# Substitutions in a nanobody against a Schistosomatidae dynein light chain

Target, dynein light chain: MEISPNLIESSETKALVCHTDMSQSMQDDIITICLKYWNSCHSSLDTPACIKNALDKKYGSAWHCIIGDEYNSCVTHDSQCFLDFKFEKKSFMVYKTSL

Starting nanobody, numbered sequentially along the chain: QVQLVESGGGLVQAGGSLRLSCAASGRTSSLNSMGWYRQAPGKQRELVAAITSNGGTNYGDFVKGRFTISRGNAKNTVYLQMNSLSVEDTAVYYCAARSRVYNIDRDGNPTPYNYWGQGTQVTVSS

Co-folded model of the target and the binder:
């Protein structure tokens, strides 16, 4: 079972993890959730709310979601609950805090 | 553009120890984690241990504290210390690395970009 980079690159788009303290399985799951709503929620105001609400339901509140082109950020977050990635010129940042 | 080279496999008596090494070369700055998988004849490949770039570790359930993954000083080498080996540990052990780059399929599902070594045989005899 080998994955060929050439075959994969020729037929797929890419996401790049920038910063995270999450486990690998949590990164996989949250990227899936983010991209599902990105593809189905095309309103910029609705998409972060959809993602945040889904994460609250699955992982407990309180999640925060920011989507943008270019920004600098500094946030405090719960341990192992921060993920920052890029997809199609958009930056996605999700993190969890206590209420 | 990442190559993984394993070493340290071989034949060992039950109850014995082995230390596996894996060196990564090439564009290693793009790696998110490195680890070890194993595959015994007739079985699916299964996770043995993984270590992330921030040092977090993760083990397969069958390890039960017998194996320890660690990273070398340069962070391009990972080690698997295998203690208290039994016949059930006989398998080909593969070094693996996961990229920070995810490929997104036509259904929108992310799959990690993975690299694999050629594998090293570990055989445990009584």
């Amino acid at each position: 079972m080998e994955i060929s980079p050439n075959l994969i690159e020729s037929s797929e788009t890419k996401a790049l993890v920038c910063h995270t303290d999450m486990s690998q399985s949590m990164q996989d799951d949250i990227i899936t959730i983010c991209l599902k709503y990105w593809n189905s929620c095309h309103s910029s105001l609705d998409t972060p709310a959809c993602i945040k609400n889904a994460l609250d339901k699955k992982y407990g509140s309180a999640w925060h979601c920011i989507i943008g082109d270019e920004y600098n950020s500094c946030v405090t977050h719960d341990s192992q609950c921060f993920l920052d990635f890029k997809f199609e010129k958009k930056s996605f940042m999700v993190y969890k805090t206590s209420l | 553009q990442v190559q993984l080279v394993e070493s340290g496999g071989g034949l060992v008596q039950a109850g014995g120890s082995l230390r596996l090494s894996c060196a990564a070369s090439g564009r290693t700055s793009s790696l998110n984690s490195m680890g070890w998988y194993r595959q015994a004849p007739g079985k699916q490949r299964e996770l043995v241990a993984a270590i992330t770039s921030n040092g977090g570790t993760n083990y397969g359930d069958f390890v039960k504290g017998r194996f320890t993954i660690s990273r070398g000083n340069a962070k391009n080498t990972v080690y698997l210390q295998m203690n208290s080996l039994s016949v059930e540990d006989t398998a080909v052990y593969y070094c693996a690395a996961r990229s920070r780059v995810y490929n997104i399929d036509r259904d929108g599902n992310p799959t990690p970009y993975n690299y694999w070594g050629q594998g090293t045989q570990v055989t445990v005899s009584s």

All structures and binding effects described here were computed, not measured.

## S33P, Y102F and Y113A

Binder Tyr102, in CDR3, paired backbones with target Ala15, lay against Val17, Asp28 and Ile31, and hydrogen-bonded to Gln24 and Asp28. Binder Ser33 grazed target Gln24, while binder Tyr113 had no steady contact. After these substitutions, the binder was predicted to hold the target more loosely than the starting design did. No reliable pose emerged, but losing the tyrosine hydroxyl may have cost hydrogen bonds.

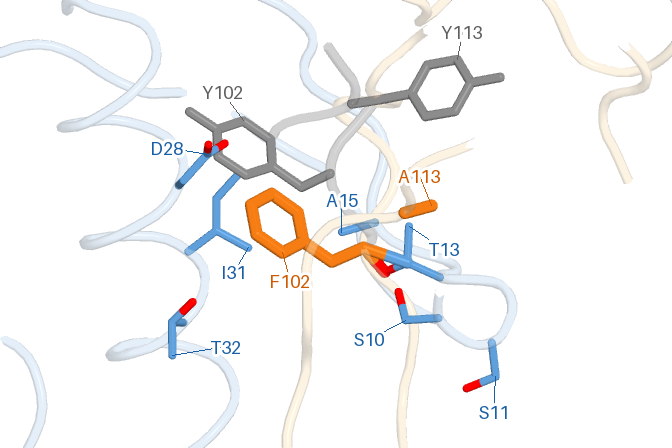
Y102F and Y113A, with old side chains gray, new ones orange and target residues, including Ala15, Asp28 and Ile31, blue. The close-ups each come from a single predicted structure, whose polar contacts are dashed; the description keeps to bonds found in a majority of the models.

## N103Y and P110T

Binder Asn103 touched target Ile8 and hydrogen-bonded to Lys14; binder Pro110 rested against target Ile31 and Thr32. The substitutions destabilized the modelled complex. The new contacts were uncertain, though threonine may have lacked proline's rigid fit against the target helix.

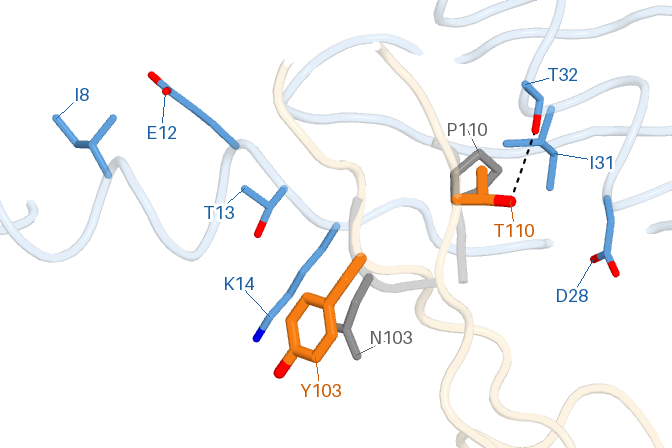
N103Y and P110T with target Ile8, Lys14, Ile31 and Thr32.

## S33F, V101I and G108D

Binder Val101 leaned on target Lys14, while binder Ser33 and Gly108 brushed target Gln24 and Leu35, respectively. Carrying these substitutions, the binder formed a weaker predicted interaction than the starting design. It could not be placed confidently; all three residues grew, so crowding was one possibility.

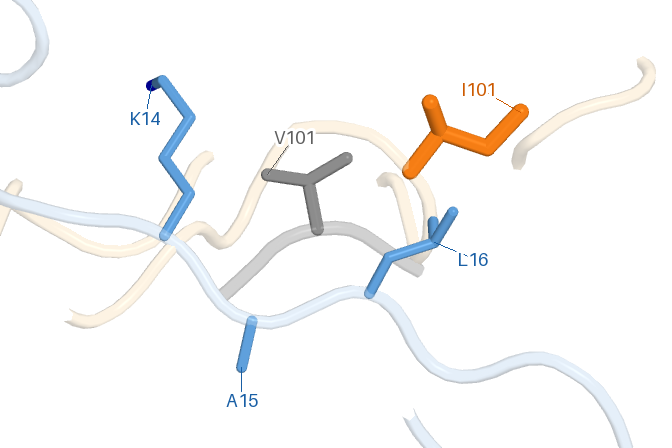
V101I laid onto the earlier design's pose, with target Lys14, Ala15 and Leu16.

## S33R and N114T

Binder Ser33 only skimmed target Gln24, and binder Asn114 had no lasting target partner. This design underperformed the starting design in predicted binding. Its pose was unresolved, but a third setback involving Ser33 suggested that a small polar residue suited that spot.

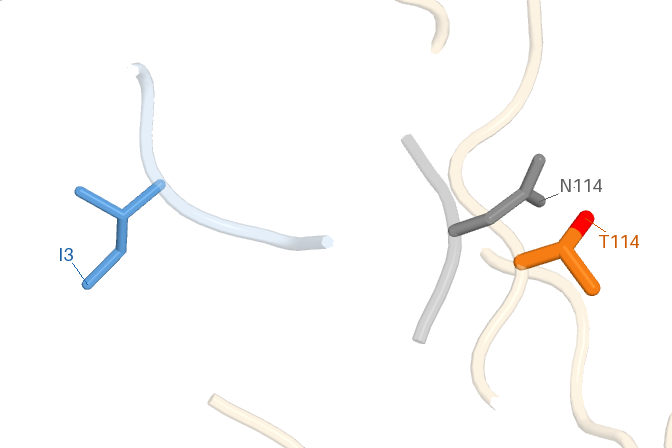
N114T with target Ile3.

## I104V and P112S

Binder Ile104 paired backbones with target Thr13 and nestled among Thr13, Lys14, Leu35 and Phe87. Binder Pro112 lightly touched target Asp28. In this variant, the predicted interaction was strengthened, and both substitutions were carried forward.

Binder Val104 kept the backbone bond and the contacts with target Thr13, Leu35 and Phe87, but not Lys14. Binder Ser112 grazed target Gln24. Valine may have fitted the hydrophobic patch more comfortably, or serine may have relaxed CDR3; neither was tested alone.

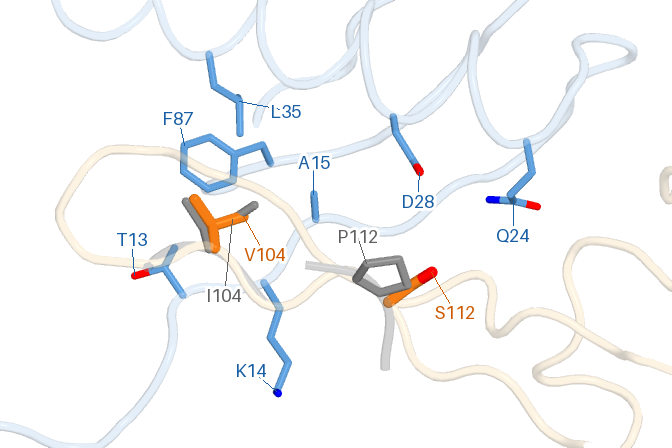
I104V and P112S with target Thr13, Gln24, Asp28, Leu35 and Phe87.

## N32I and D105N

In the best design so far, binder Asn32 in CDR1 touched target Val17 and hydrogen-bonded to Gln27. Binder Asp105 made no consistent contact. The pair was predicted to be strongly affinity-reducing. One substitution removed a hydrogen-bonding group and the other a negative charge, but without a dependable pose the contacts could not explain the loss.

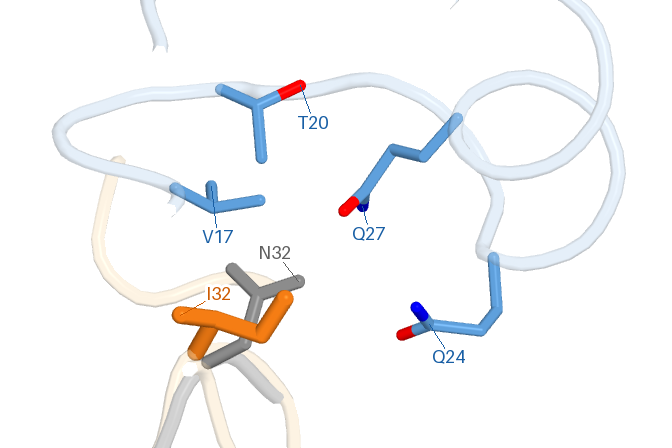
N32I laid onto the earlier design's pose, with target Val17, Thr20 and Gln27.

## N58Q and N103Y

Binder Asn58, in CDR2, sat against target Ser23, and binder Asn103 hydrogen-bonded to target Lys14. After these substitutions, the binder was expected to hold on far more loosely than the best design so far. Its placement was uncertain. N103Y had now featured in two setbacks, suggesting that an aromatic ring fitted poorly beside the target strand.

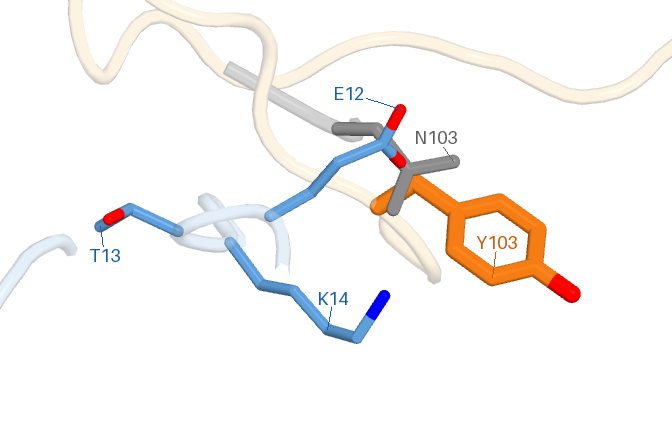
N103Y laid onto the earlier design's pose, with target Glu12, Thr13 and Lys14.

## T28I, N32I and D105N

Of these binder residues, only Asn32 steadily engaged the target, at Val17 and Gln27. The substitutions greatly destabilized the computed complex, leaving no trustworthy pose. Adding T28I thus failed to rescue the N32I and D105N pair.

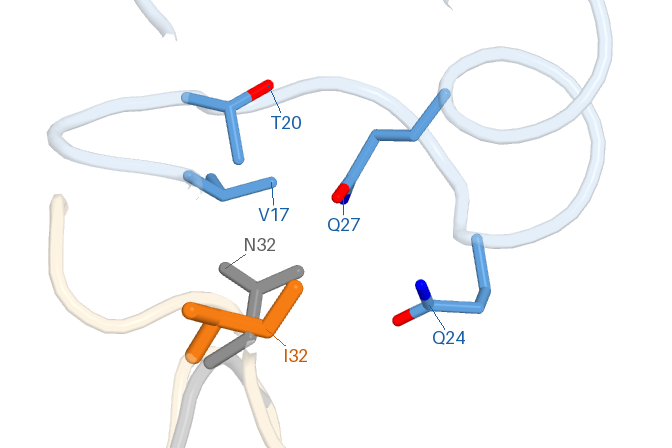
N32I overlaid on the earlier design's pose, with target Val17, Gln24 and Gln27.

## N32L, S33H and T52F

Binder Asn32 and Ser33 hydrogen-bonded to target Gln27 and Gln24, respectively. Binder Thr52 bonded to the backbone of target Thr20 and touched Asp21. Carrying these substitutions, the binder formed a far weaker predicted interaction than the best design so far. New contacts could not be assigned, but phenylalanine lacks threonine's hydroxyl, and the two added rings may have crowded this polar surface.

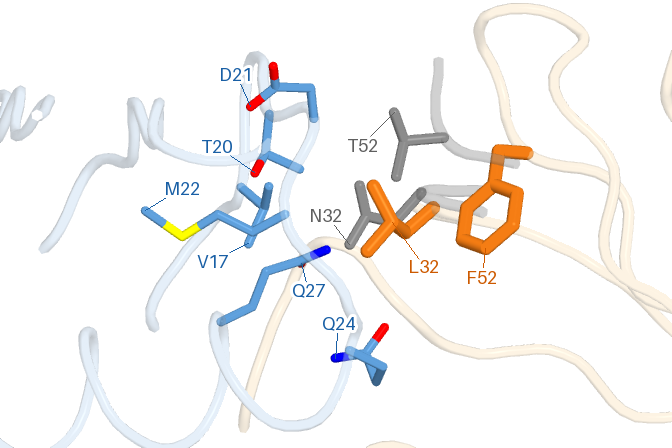
N32L and T52F with target Val17, Thr20, Asp21 and Gln27.

## Y102F and N103L

Binder Tyr102 hydrogen-bonded to target Gln24 and Asp28, and binder Asn103 to target Lys14. The design fell far short of the best design so far in predicted binding and had no convincing pose. Phenylalanine kept the ring, so this second setback with Y102F again suggested a role for the hydroxyl, although N103L may have contributed.

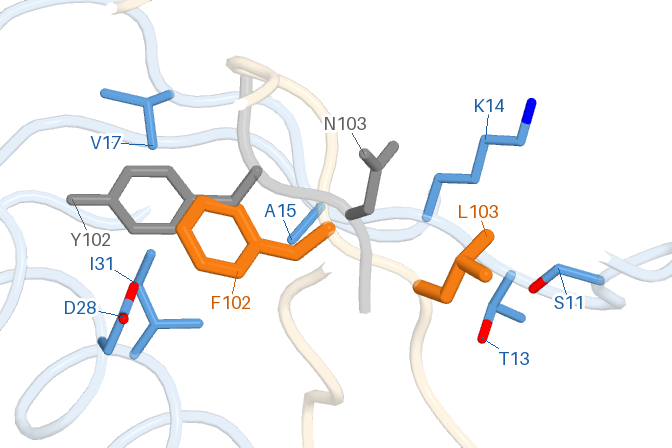
Y102F and N103L with target Lys14, Ala15, Val17, Asp28 and Ile31.

## N32M and P110H

Binder Asn32 met target Val17 and Gln27, while binder Pro110 lay against target Ile31 and Thr32. In this variant, the modelled interaction was greatly weakened. The geometry remained unclear, but a larger, polar histidine may have fitted poorly where the compact proline met the helix.

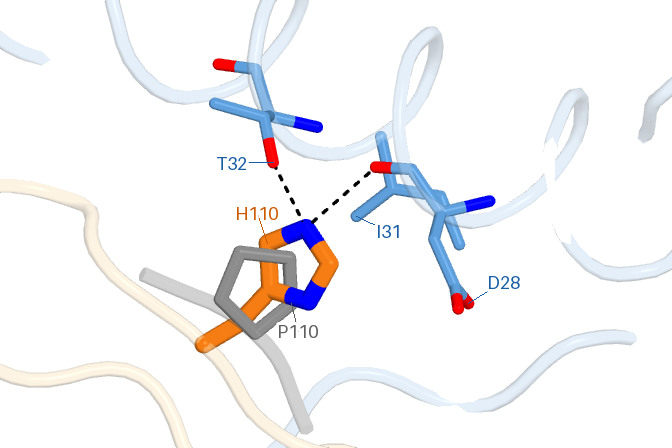
P110H with target Asp28, Ile31 and Thr32.

## T52M, N54H and R98Y

Binder Thr52 and Asn54 together covered target His19, Thr20 and Asp21. Binder Arg98 touched target Gln24 and formed a salt bridge with Asp28. The combination was predicted to reduce affinity sharply. No pose was dependable; bulkier CDR2 residues, the missing threonine hydroxyl or the loss of arginine could each have mattered.

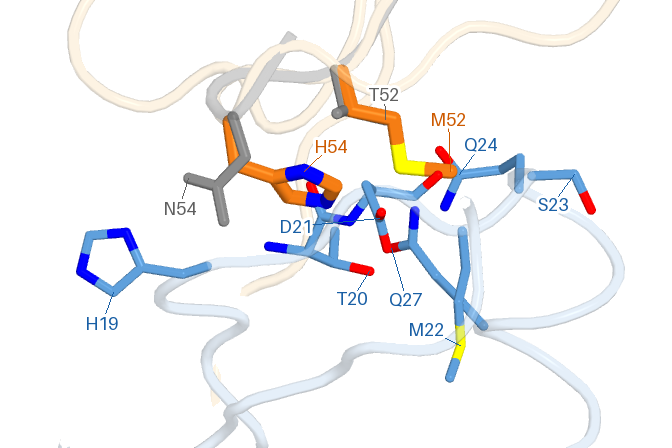
N54H and T52M laid onto the earlier design's pose, with target His19, Thr20 and Asp21.

## R98N, V101A and Y102W

Binder Arg98 and Tyr102 both engaged target Gln24 and Asp28, while binder Val101 contacted target Lys14. After these substitutions, the predicted grip was far looser than that of the best design so far. The binder could not be positioned reliably. Tryptophan may have been too large for tyrosine's site, and the two shortened side chains may have lost contact.

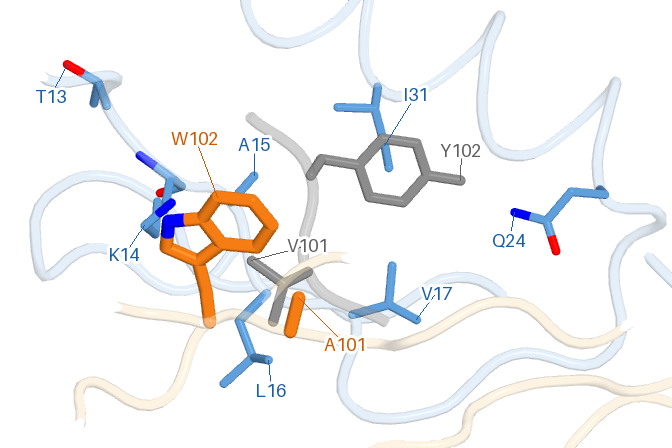
Y102W and V101A laid onto the earlier design's pose, with target Lys14, Val17, Gln24 and Ile31.

## R100A, Y102E and V104Y

Binder Arg100, Tyr102 and Val104 formed a ladder of backbone hydrogen bonds with target Val17, Ala15 and Thr13. Replacing them severely destabilized the predicted complex, and no clear pose remained. Glutamate may have been repelled by target Asp28, and tyrosine may have overfilled the patch at target Leu35 and Phe87.

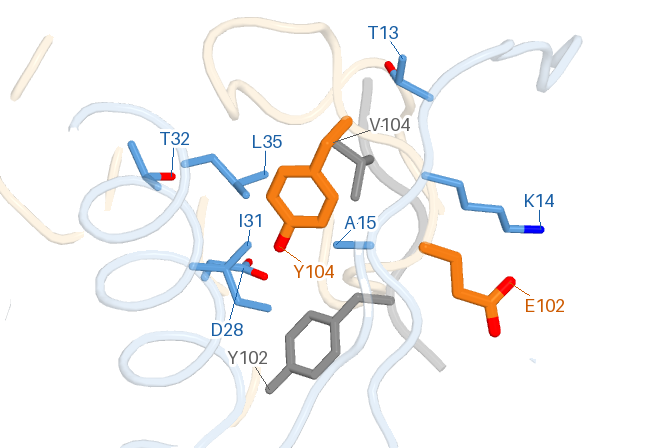
V104Y and Y102E with target Thr13, Ala15, Asp28, Ile31 and Leu35.

## N32V and N103F

Binder Asn32 and Asn103 hydrogen-bonded to target Gln27 and Lys14, respectively. With both replaced, the computed interaction was far weaker than that of the best design so far. The new contacts were unresolved, but the result echoed the N103Y designs, consistent with aromatic rings being unsuitable at binder position 103.

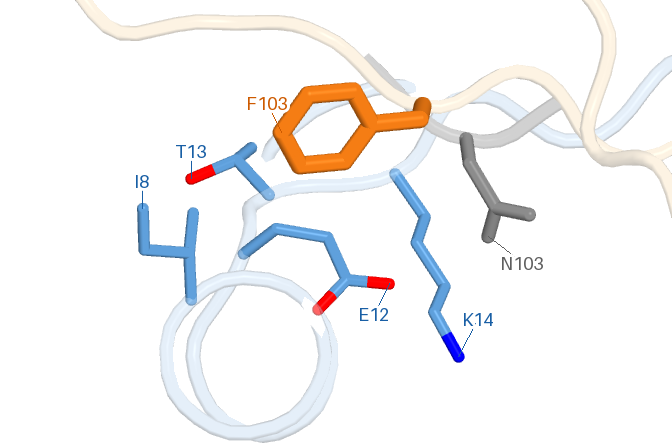
N103F with target Ile8, Glu12, Thr13 and Lys14.

## N32I, N103I and N114I

Binder Asn32 touched target Val17 and bonded to Gln27, binder Asn103 bonded to target Lys14, and binder Asn114 had no persistent contact. This design was predicted to outbind the best design so far by a wide margin, and all three substitutions were kept.

Binder Ile32 lay against target Val17 and Thr20, and binder Ile103 against target Lys14; binder Ile114 had no steady partner. Both asparagine hydrogen bonds disappeared, as did the bond from binder Ser33 to target Gln24 and the salt bridge from binder Arg98 to target Asp28.

Nonpolar packing may have outweighed those losses, and β-branched Ile103 may have favored the strand shape of CDR3. N32I had also appeared in two much poorer designs, both with D105N, so either D105N caused those setbacks or the effect of N32I depended on its companions.

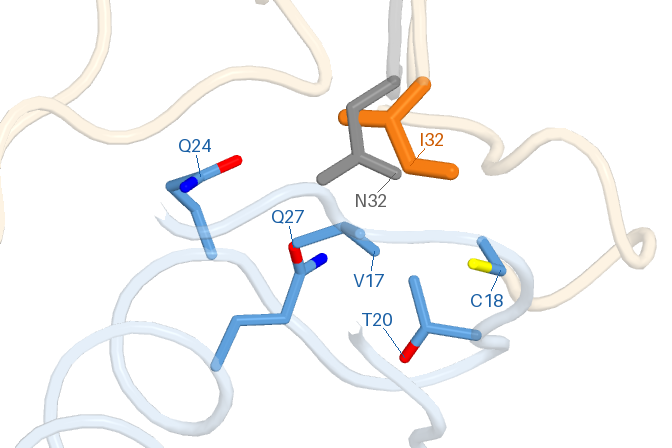
N32I with target Val17, Thr20, Gln24 and Gln27.

## The design with N32I, N103I, I104V, P112S and N114I

The best design overall was: QVQLVESGGGLVQAGGSLRLSCAASGRTSSLISMGWYRQAPGKQRELVAAITSNGGTNYGDFVKGRFTISRGNAKNTVYLQMNSLSVEDTAVYYCAARSRVYIVDRDGNPTSYIYWGQGTQVTVSS

Its predicted binding was far better than that of the starting design, with moderate confidence in the modelled interface.

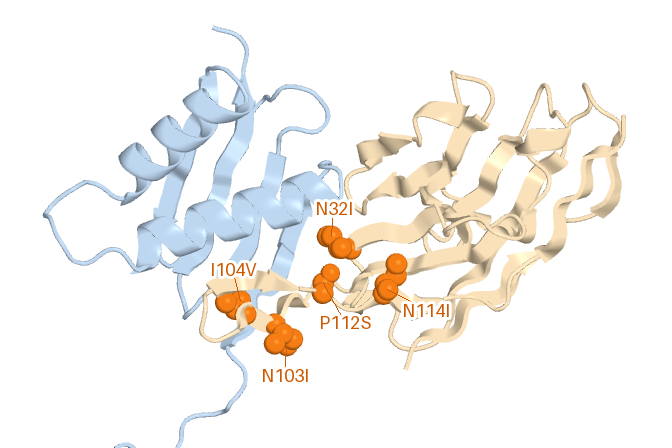
The whole final complex, with the target pale blue, the binder pale orange and side chains that differ from the start as orange spheres.

## What the predictions favored

The predictions favored a CDR3 that paired its backbone with target Thr13, Ala15 and Val17 through binder positions 104, 102 and 100. On the binder, they preferred tyrosine at 102, reaching target Gln24 and Asp28, a compact aliphatic residue at 104 against target Leu35 and Phe87, and proline at 110 against the target helix. Isoleucines at binder positions 32 and 103 did well together with N114I. Small polar residues at binder positions 52, 54 and 58 covered the target stretch from His19 to Ser23, and binder Arg98 stayed against target Gln24 even without its salt bridge.

The predictions argued against replacing binder Tyr102, Pro110 or Arg98, enlarging Ser33 or Thr52, placing aromatics at 103 or 104, and possibly neutralizing Asp105. Every design changed several residues at once, so each of these preferences remained an inference.